User: The target is small, acid-soluble spore protein I from Paenibacillus: MILSLRQAIIQRVHDKSAEELIDVINDSIGGDDKALPGLGVLFELIWEHSGHEEQISMAATLKSHLDSGAK

The starting nanobody is: QVQLVETGGGLVQPGGSLRLSCTASGYSGVFYRSNWVRQAPGKGLEWLSGISRRGGFTYYVDSVKGRFTISRDNAKNTLYLQMNSLQPDDTAVYFCARDAYPLLYPGAEVYWGQGTQVTVSS

Co-folded model of the target and the binder:
Amino acid sequence: MILSLRQAIIQRVHDKSAEELIDVINDSIGGDDKALPGLGVLFELIWEHSGHEEQISMAATLKSHLDSGAK
Amino acid sequence: QVQLVETGGGLVQPGGSLRLSCTASGYSGVFYRSNWVRQAPGKGLEWLSGISRRGGFTYYVDSVKGRFTISRDNAKNTLYLQMNSLQPDDTAVYFCARDAYPLLYPGAEVYWGQGTQVTVSS
């Protein structure tokens, strides 16, 4: 069976604790662009399993950062 | 050609200390998660410690926690292991293992050093 990108990323992180997942994310931030699709898989999972208030908060954080850099 | 070279091994008495270094040559990229692994005589590989790309997170197997400290100097492309309170069962060949790609890139490759011998004996 050939694994999709989503399946491959999930397999690599499925057994990690929340603290380990924070480390995995931090380790990829600001580094090689090859990690960006994997970060996208993680964000998709987080988004899909978040409530509406959590989604609004995440979007507000992103928007605030974009506004500060755009200026 | 990428080469990782471990140094700092040797013979030390029980209770002693050693500092291992792992220096890269022939590599202009970034190392991501980096690890120390050992192999005692007649045994398999044992992962000991890991450190995140930027050094903000460190991880240890319980048997070395409190005695060993992993660190890295990214400007010198060097990984370190400070080993204190060494005991005879710490005798092993110690290897560095450094990821060439972040964990979130599923085609990741790992570079290994050739190992340095640590012997703890009276």

How does it sit?

Advisor: Mainly on the target's helices, through CDR3. With each chain numbered sequentially, binder L104 nestles among target I9, V24, G38, L39 and L42, and its loop neighbours cover the surrounding surface. In CDR2, R53 and F57 rest on target D27 and D23. All structures and binding effects here are computed, not measured.

User: What do S to H at position 52 and Y to E at position 105 do?

Advisor: They are predicted to weaken binding. Binder S52 grazes target D23 and D27, and Y105 lies against target K34. The variant has no reliable pose, so contacts cannot show which substitution is responsible. The starting design stays.

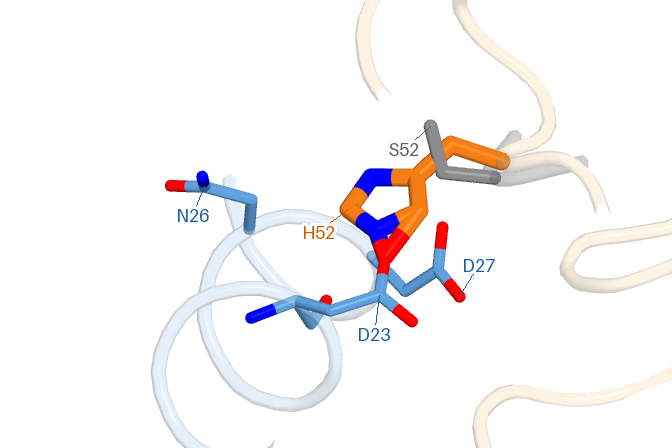
S to H at position 52, old side chain gray and new orange, with target D23, N26 and D27 in blue. Only one of the repeated predictions is pictured each time, with dashes for its possible hydrogen bonds; some don't hold up in repeat predictions, and the text doesn't count them.

User: And Y to K at position 32 with L to Y at position 104?

Advisor: This variant ranks lower and is dropped. Y32 in CDR1 only brushes target D27 and D32, whereas L104 occupies a hydrophobic patch. Tyrosine may be too large or polar there, but the new pose is uncertain and lysine could also contribute.

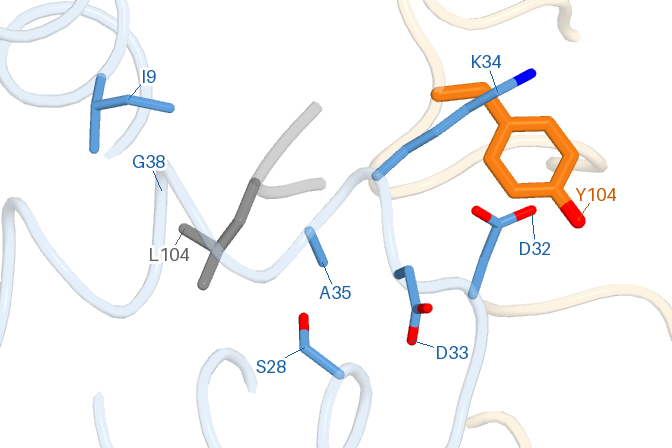
L to Y at position 104, overlaid on the earlier pose, near target I9, A35 and G38.

User: What about L to Q at position 103 and P to L at position 106?

Advisor: Predicted affinity is far higher, making this the best design so far. Q103 gives up leucine's packing on target R12, K16 and V24, keeps the backbone hydrogen bond to R12 and adds one to D27. L106 retains proline's contacts with target A8 and I9, though not L5. Binder Y101 now meets target D32, and Y105 gains a backbone hydrogen bond to target R12. The loop may settle better, but neither substitution can be credited alone.

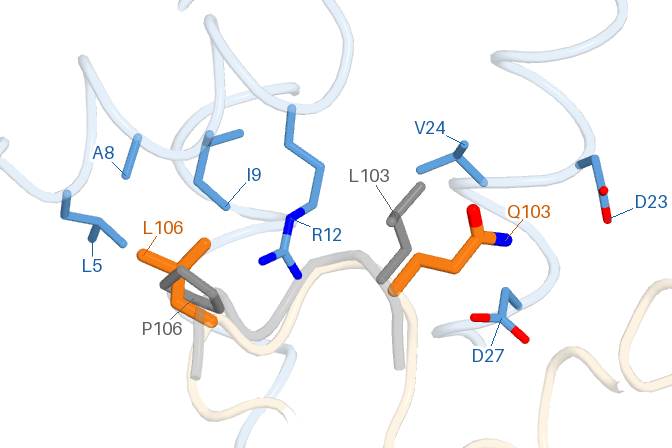
L to Q at position 103 and P to L at position 106, near target A8, I9, R12 and D27.

User: On that design, what does D to E at position 99 do?

Advisor: It underperforms in silico and is discarded. Neither residue holds a lasting target contact, but binder P102 loses its packing on target D27. The longer side chain may shift CDR3.

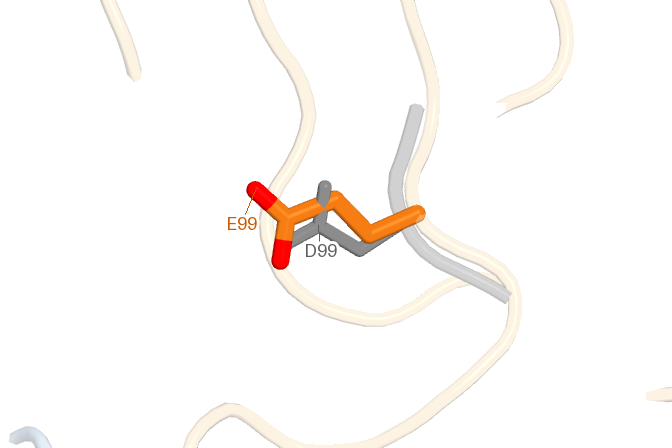
D to E at position 99, with no target residue close enough to draw.

User: How does S to I at position 52 fare?

Advisor: It ranks far lower, so serine stays. Serine just reaches target D23, while the isoleucine variant cannot be placed reliably. Together with the earlier histidine variant, this suggests little room for bulk here.

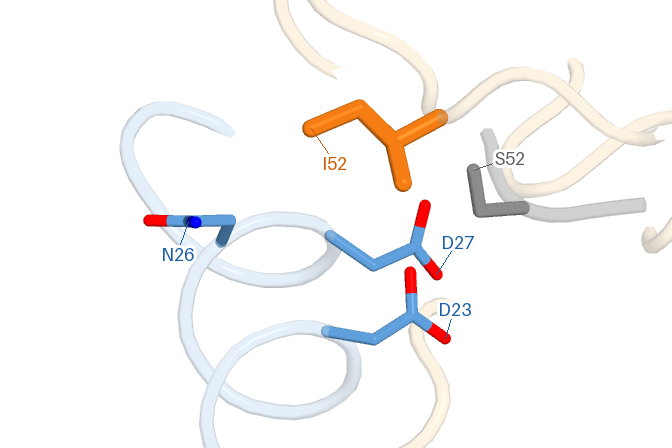
S to I at position 52, beside target D23, N26 and D27.

User: And S to T at position 28 with V to I at position 110?

Advisor: Predicted affinity is about the same, and the pair is not kept. Neither position engages the target before or after. Binder R53 loses a hydrogen bond to the backbone of target G30, with no evident net cost.

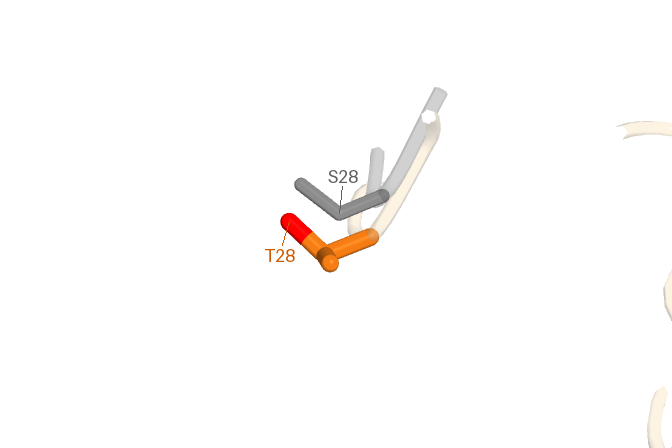
S to T at position 28, with no target residue in drawing range.

User: What about L to H at position 104?

Advisor: It is predicted to weaken binding greatly, so leucine remains. Leucine contacts target I9, V24, G38, L39 and L42, whereas histidine yields no dependable pose. A polar ring probably suits this greasy patch poorly, consistent with the earlier tyrosine variant.

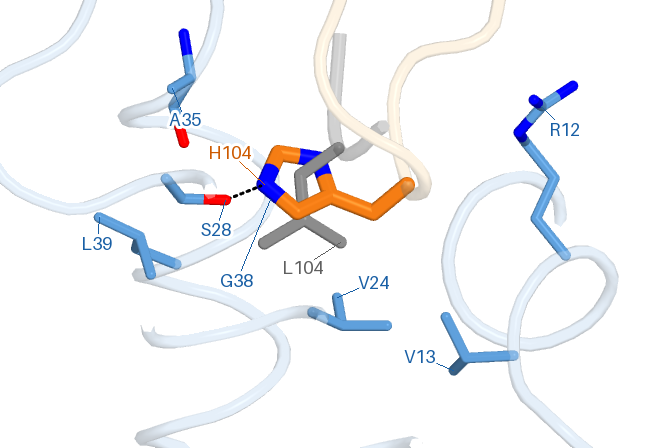
L to H at position 104, near target V24, G38 and L39.

User: What comes of V to D at position 30 and A to G at position 108?

Advisor: The variant outperforms in silico and becomes the best design so far. Neither position has a stable target contact in either version, although binder L106 gains packing on target R12. The effect may be indirect, and the contacts do not reveal which substitution matters.

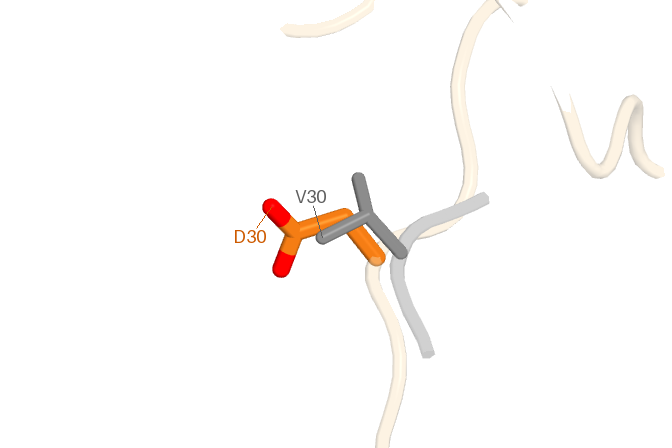
V to D at position 30, with no target residue near enough to show.

User: And G to E at position 56?

Advisor: It is predicted to strengthen binding and is carried forward. Glycine makes no persistent contact, while glutamate reaches from CDR2 to hydrogen-bond with target N26, whose amide can donate to a carboxylate. That bond plausibly explains the gain, along with new packing of binder Q103 on target D27.

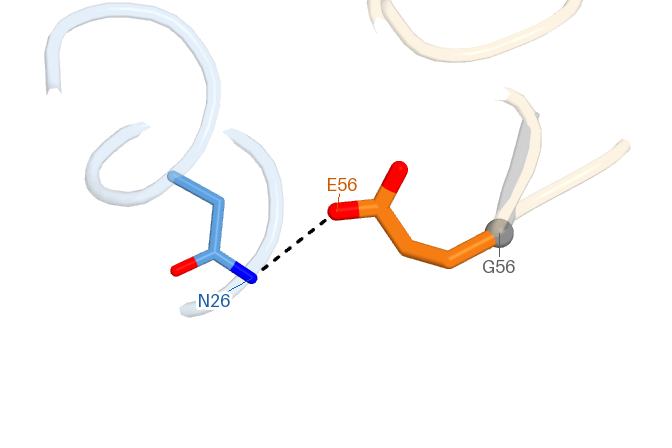
G to E at position 56, beside target N26.

User: How does Y to W at position 105 compare?

Advisor: It ranks far below the best design so far. Tyrosine lies against target K34 and A35. Tryptophan keeps K34 and makes a backbone hydrogen bond to target R12, but loses A35. Binder Y32, Y101 and P102 also lose packing on target G31, D32 and D27, respectively, so the larger ring may displace its neighbours.

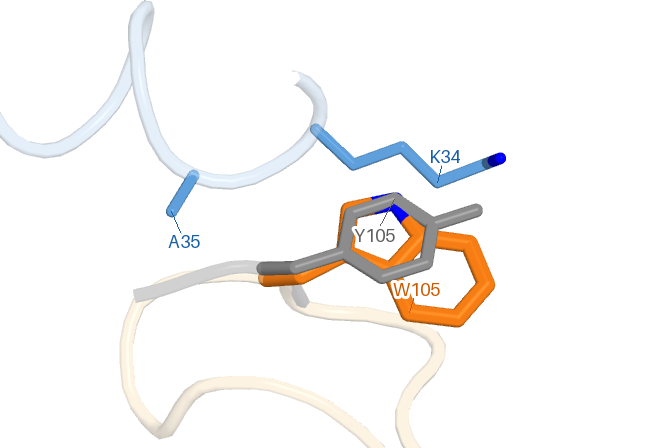
Y to W at position 105, with target K34 and A35.

User: What about R to Y at position 54 and F to L at position 57?

Advisor: Predicted affinity is much lower, and neither is kept. R54 hydrogen-bonds to the backbone of target N26 and I29, residues that tyrosine merely skims. F57 covers target E19, I22 and D23, while the smaller leucine misses I22. Hydrogen bonds from binder E56 to target N26 and binder Y59 to target D23 also vanish, as does L106's contact with target A8. Either substitution could be loosening CDR2.

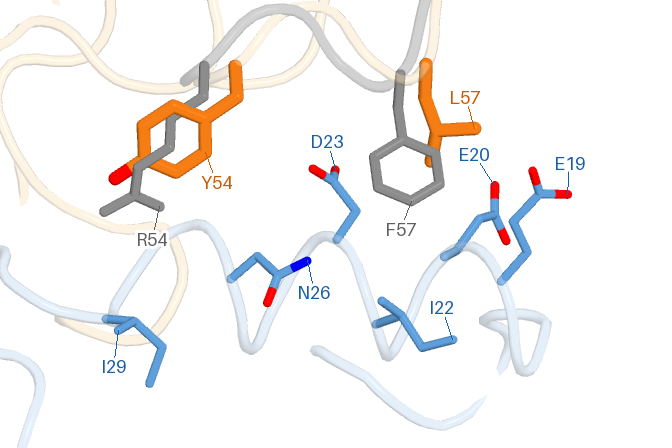
R to Y at position 54 and F to L at position 57, near target E19, I22, D23, N26 and I29.

User: And E to Y at position 56 with P to V at position 102?

Advisor: This variant underperforms heavily in silico and is set aside. It replaces the glutamate bonded to target N26 and the proline fitted against target D27, S28, D32 and A35. Either loss could matter, but no trustworthy pose shows what the new residues do.

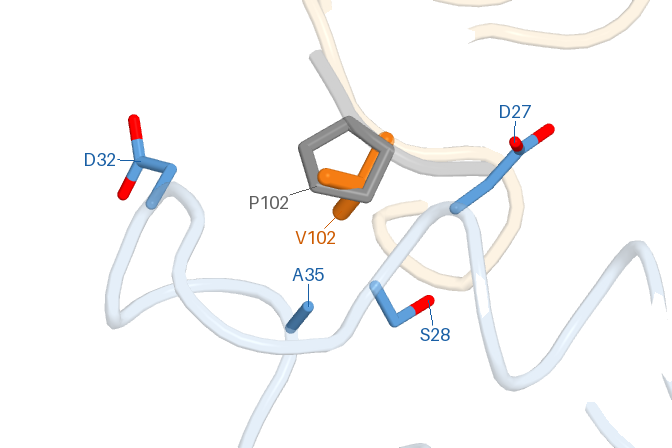
P to V at position 102, with target D27, S28, D32 and A35.

User: What do Y to F at position 105 and L to F at position 106 do?

Advisor: They are predicted to weaken binding sharply and are dropped. F105 keeps target K34 but loses A35, while F106 meets target A8, I9 and R12 as leucine does. Binder Q103 gains a hydrogen bond to target D23, yet Y101 parts from target D32, and P102 from target D27 and S28. The missing hydroxyl or the added bulk may reseat the loop.

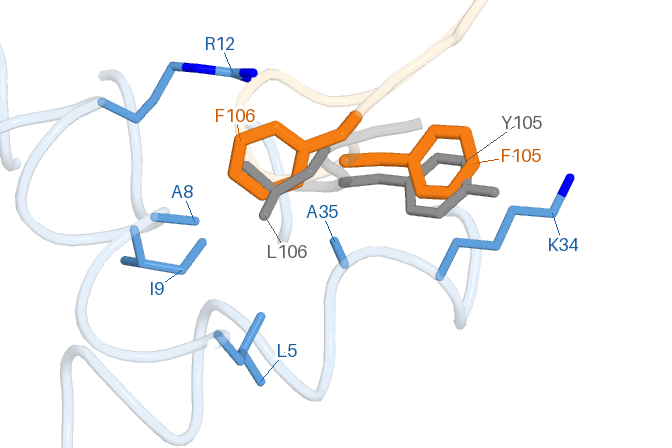
Y to F at position 105 and L to F at position 106, near target A8, I9, R12, K34 and A35.

User: How about Y to K at position 32 with R to Y at position 54?

Advisor: The pair ranks far lower. In the best design so far, Y32 rests on target D27 and G31 and hydrogen-bonds to the backbone of D32, whereas lysine only grazes D27. Y54 again forfeits arginine's bonds to target N26 and I29, and binder Y101 loses target D32. Gripping this stretch of target backbone appears important, though the two effects cannot be separated.

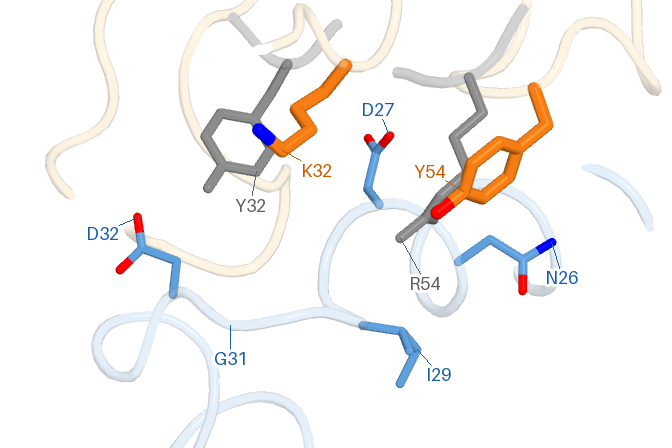
Y to K at position 32 and R to Y at position 54, with target N26, D27, I29, G31 and D32.

User: And Y to H at position 59?

Advisor: Predicted affinity is far lower, so tyrosine stays. It lies against target E20 and D23 and hydrogen-bonds to D23, while histidine sustains no contact. The shorter side chain probably cannot reach the carboxylate.

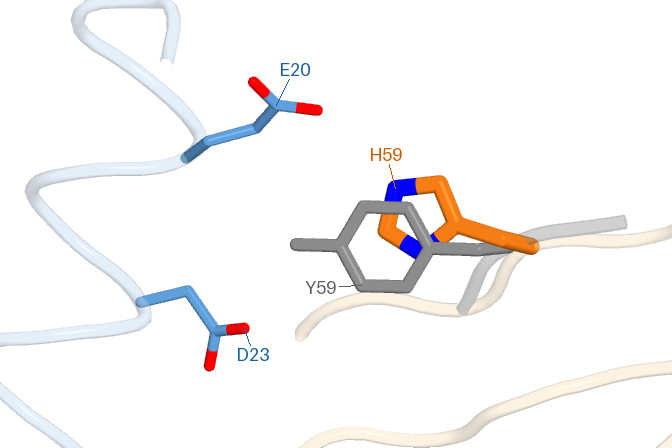
Y to H at position 59, beside target E20 and D23.

User: What about P to S at position 102 and Y to D at position 105?

Advisor: The variant strongly underperforms in silico and is discarded. S102 keeps target D27 and S28 and hydrogen-bonds to S28, but loses D32 and A35. D105 keeps target K34 and adds a backbone hydrogen bond to R12, but loses A35 and brings negative charge near target D32. Binder L104 gains target S28, while Y101 and L106 lose target D32 and R12, respectively. Repulsion and lost packing may outweigh the new bonds.

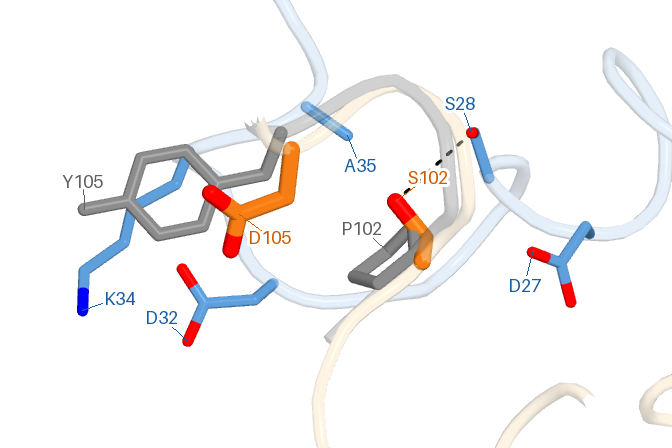
P to S at position 102 and Y to D at position 105, near target S28, D32, K34 and A35.

User: And P to A at position 102 with L to F at position 106?

Advisor: They rank much lower than the best design so far. Alanine only brushes target D27, S28 and A35, where proline fits closely, and both it and binder Y101 miss target D32. F106 keeps leucine's partners. Lost proline packing is a plausible cause, but phenylalanine cannot be ruled out.

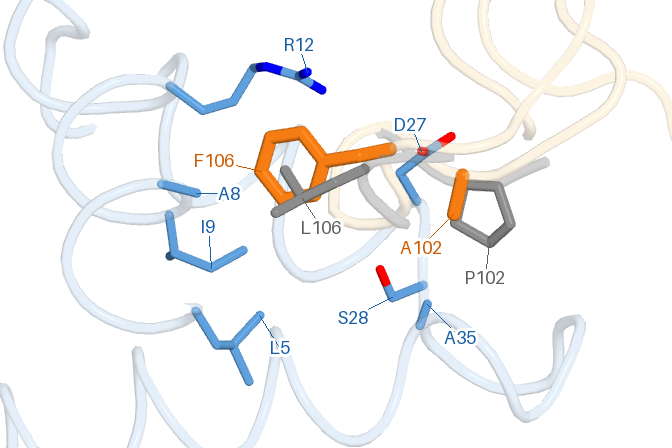
P to A at position 102 and L to F at position 106, near target A8, I9, R12, D27, S28 and A35.

User: How do E to Q at position 56 and F to N at position 57 fare?

Advisor: They are predicted to weaken binding greatly and are not kept. Glutamate's hydrogen bond to target N26 fades to a light touch with glutamine. N57 skims target E19 and D23 and misses I22, all of which phenylalanine covers, and binder Q103 loses packing on target D27. Both the charge and the broad ring may matter.

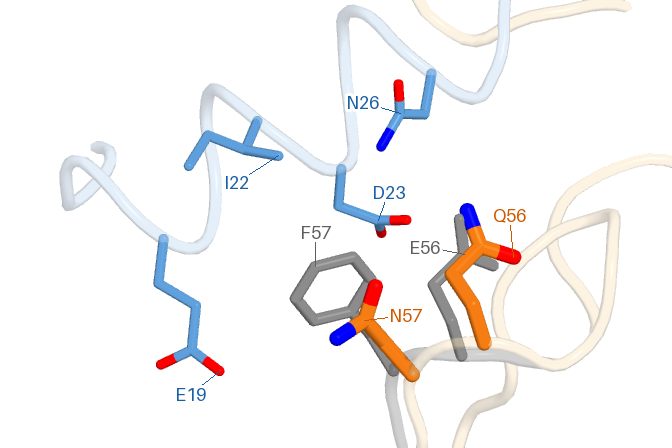
E to Q at position 56 and F to N at position 57, with target E19, I22, D23 and N26.

User: Which design is best overall?

Advisor: The one combining V to D at position 30, G to E at position 56, L to Q at position 103, P to L at position 106 and A to G at position 108. It ranks far higher than the start, with a confidently predicted interface: QVQLVETGGGLVQPGGSLRLSCTASGYSGDFYRSNWVRQAPGKGLEWLSGISRRGEFTYYVDSVKGRFTISRDNAKNTLYLQMNSLQPDDTAVYFCARDAYPQLYLGGEVYWGQGTQVTVSS

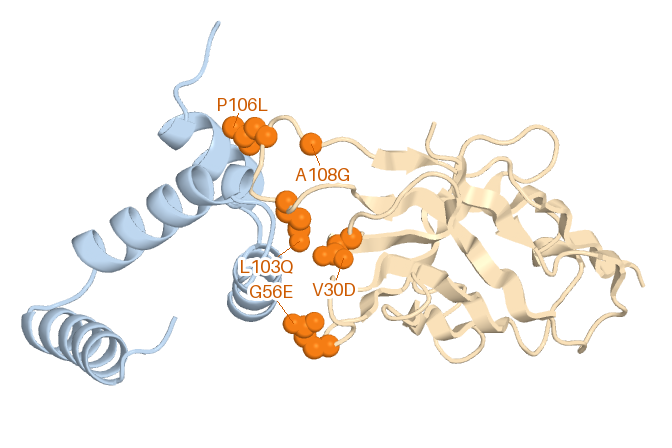
The final complex, target pale blue and binder pale orange, with side chains that differ from the start as orange spheres.

User: What does this target want from a binder?

Advisor: In CDR3, the predictions favor aliphatic L104 in the hydrophobic patch, compact P102 against target D27, S28, D32 and A35, and Y105 on target K34 and A35. Q103 and L106 are favored as a pair, supplying backbone hydrogen bonds and nonpolar packing.

Along the target's acidic face, they favor side chains long enough to form hydrogen bonds: Y32 and R54 to the target backbone, E56 to target N26 and Y59 to target D23. Aromatic F57 adds broad packing.

They disfavor polar rings at binder position 104, bulk at 52, tryptophan at 105, histidine at 59 and glutamate at 99. Less certainly, since the evidence comes from paired substitutions, they also disfavor an acid at 105, phenylalanine at 106 and replacing P102.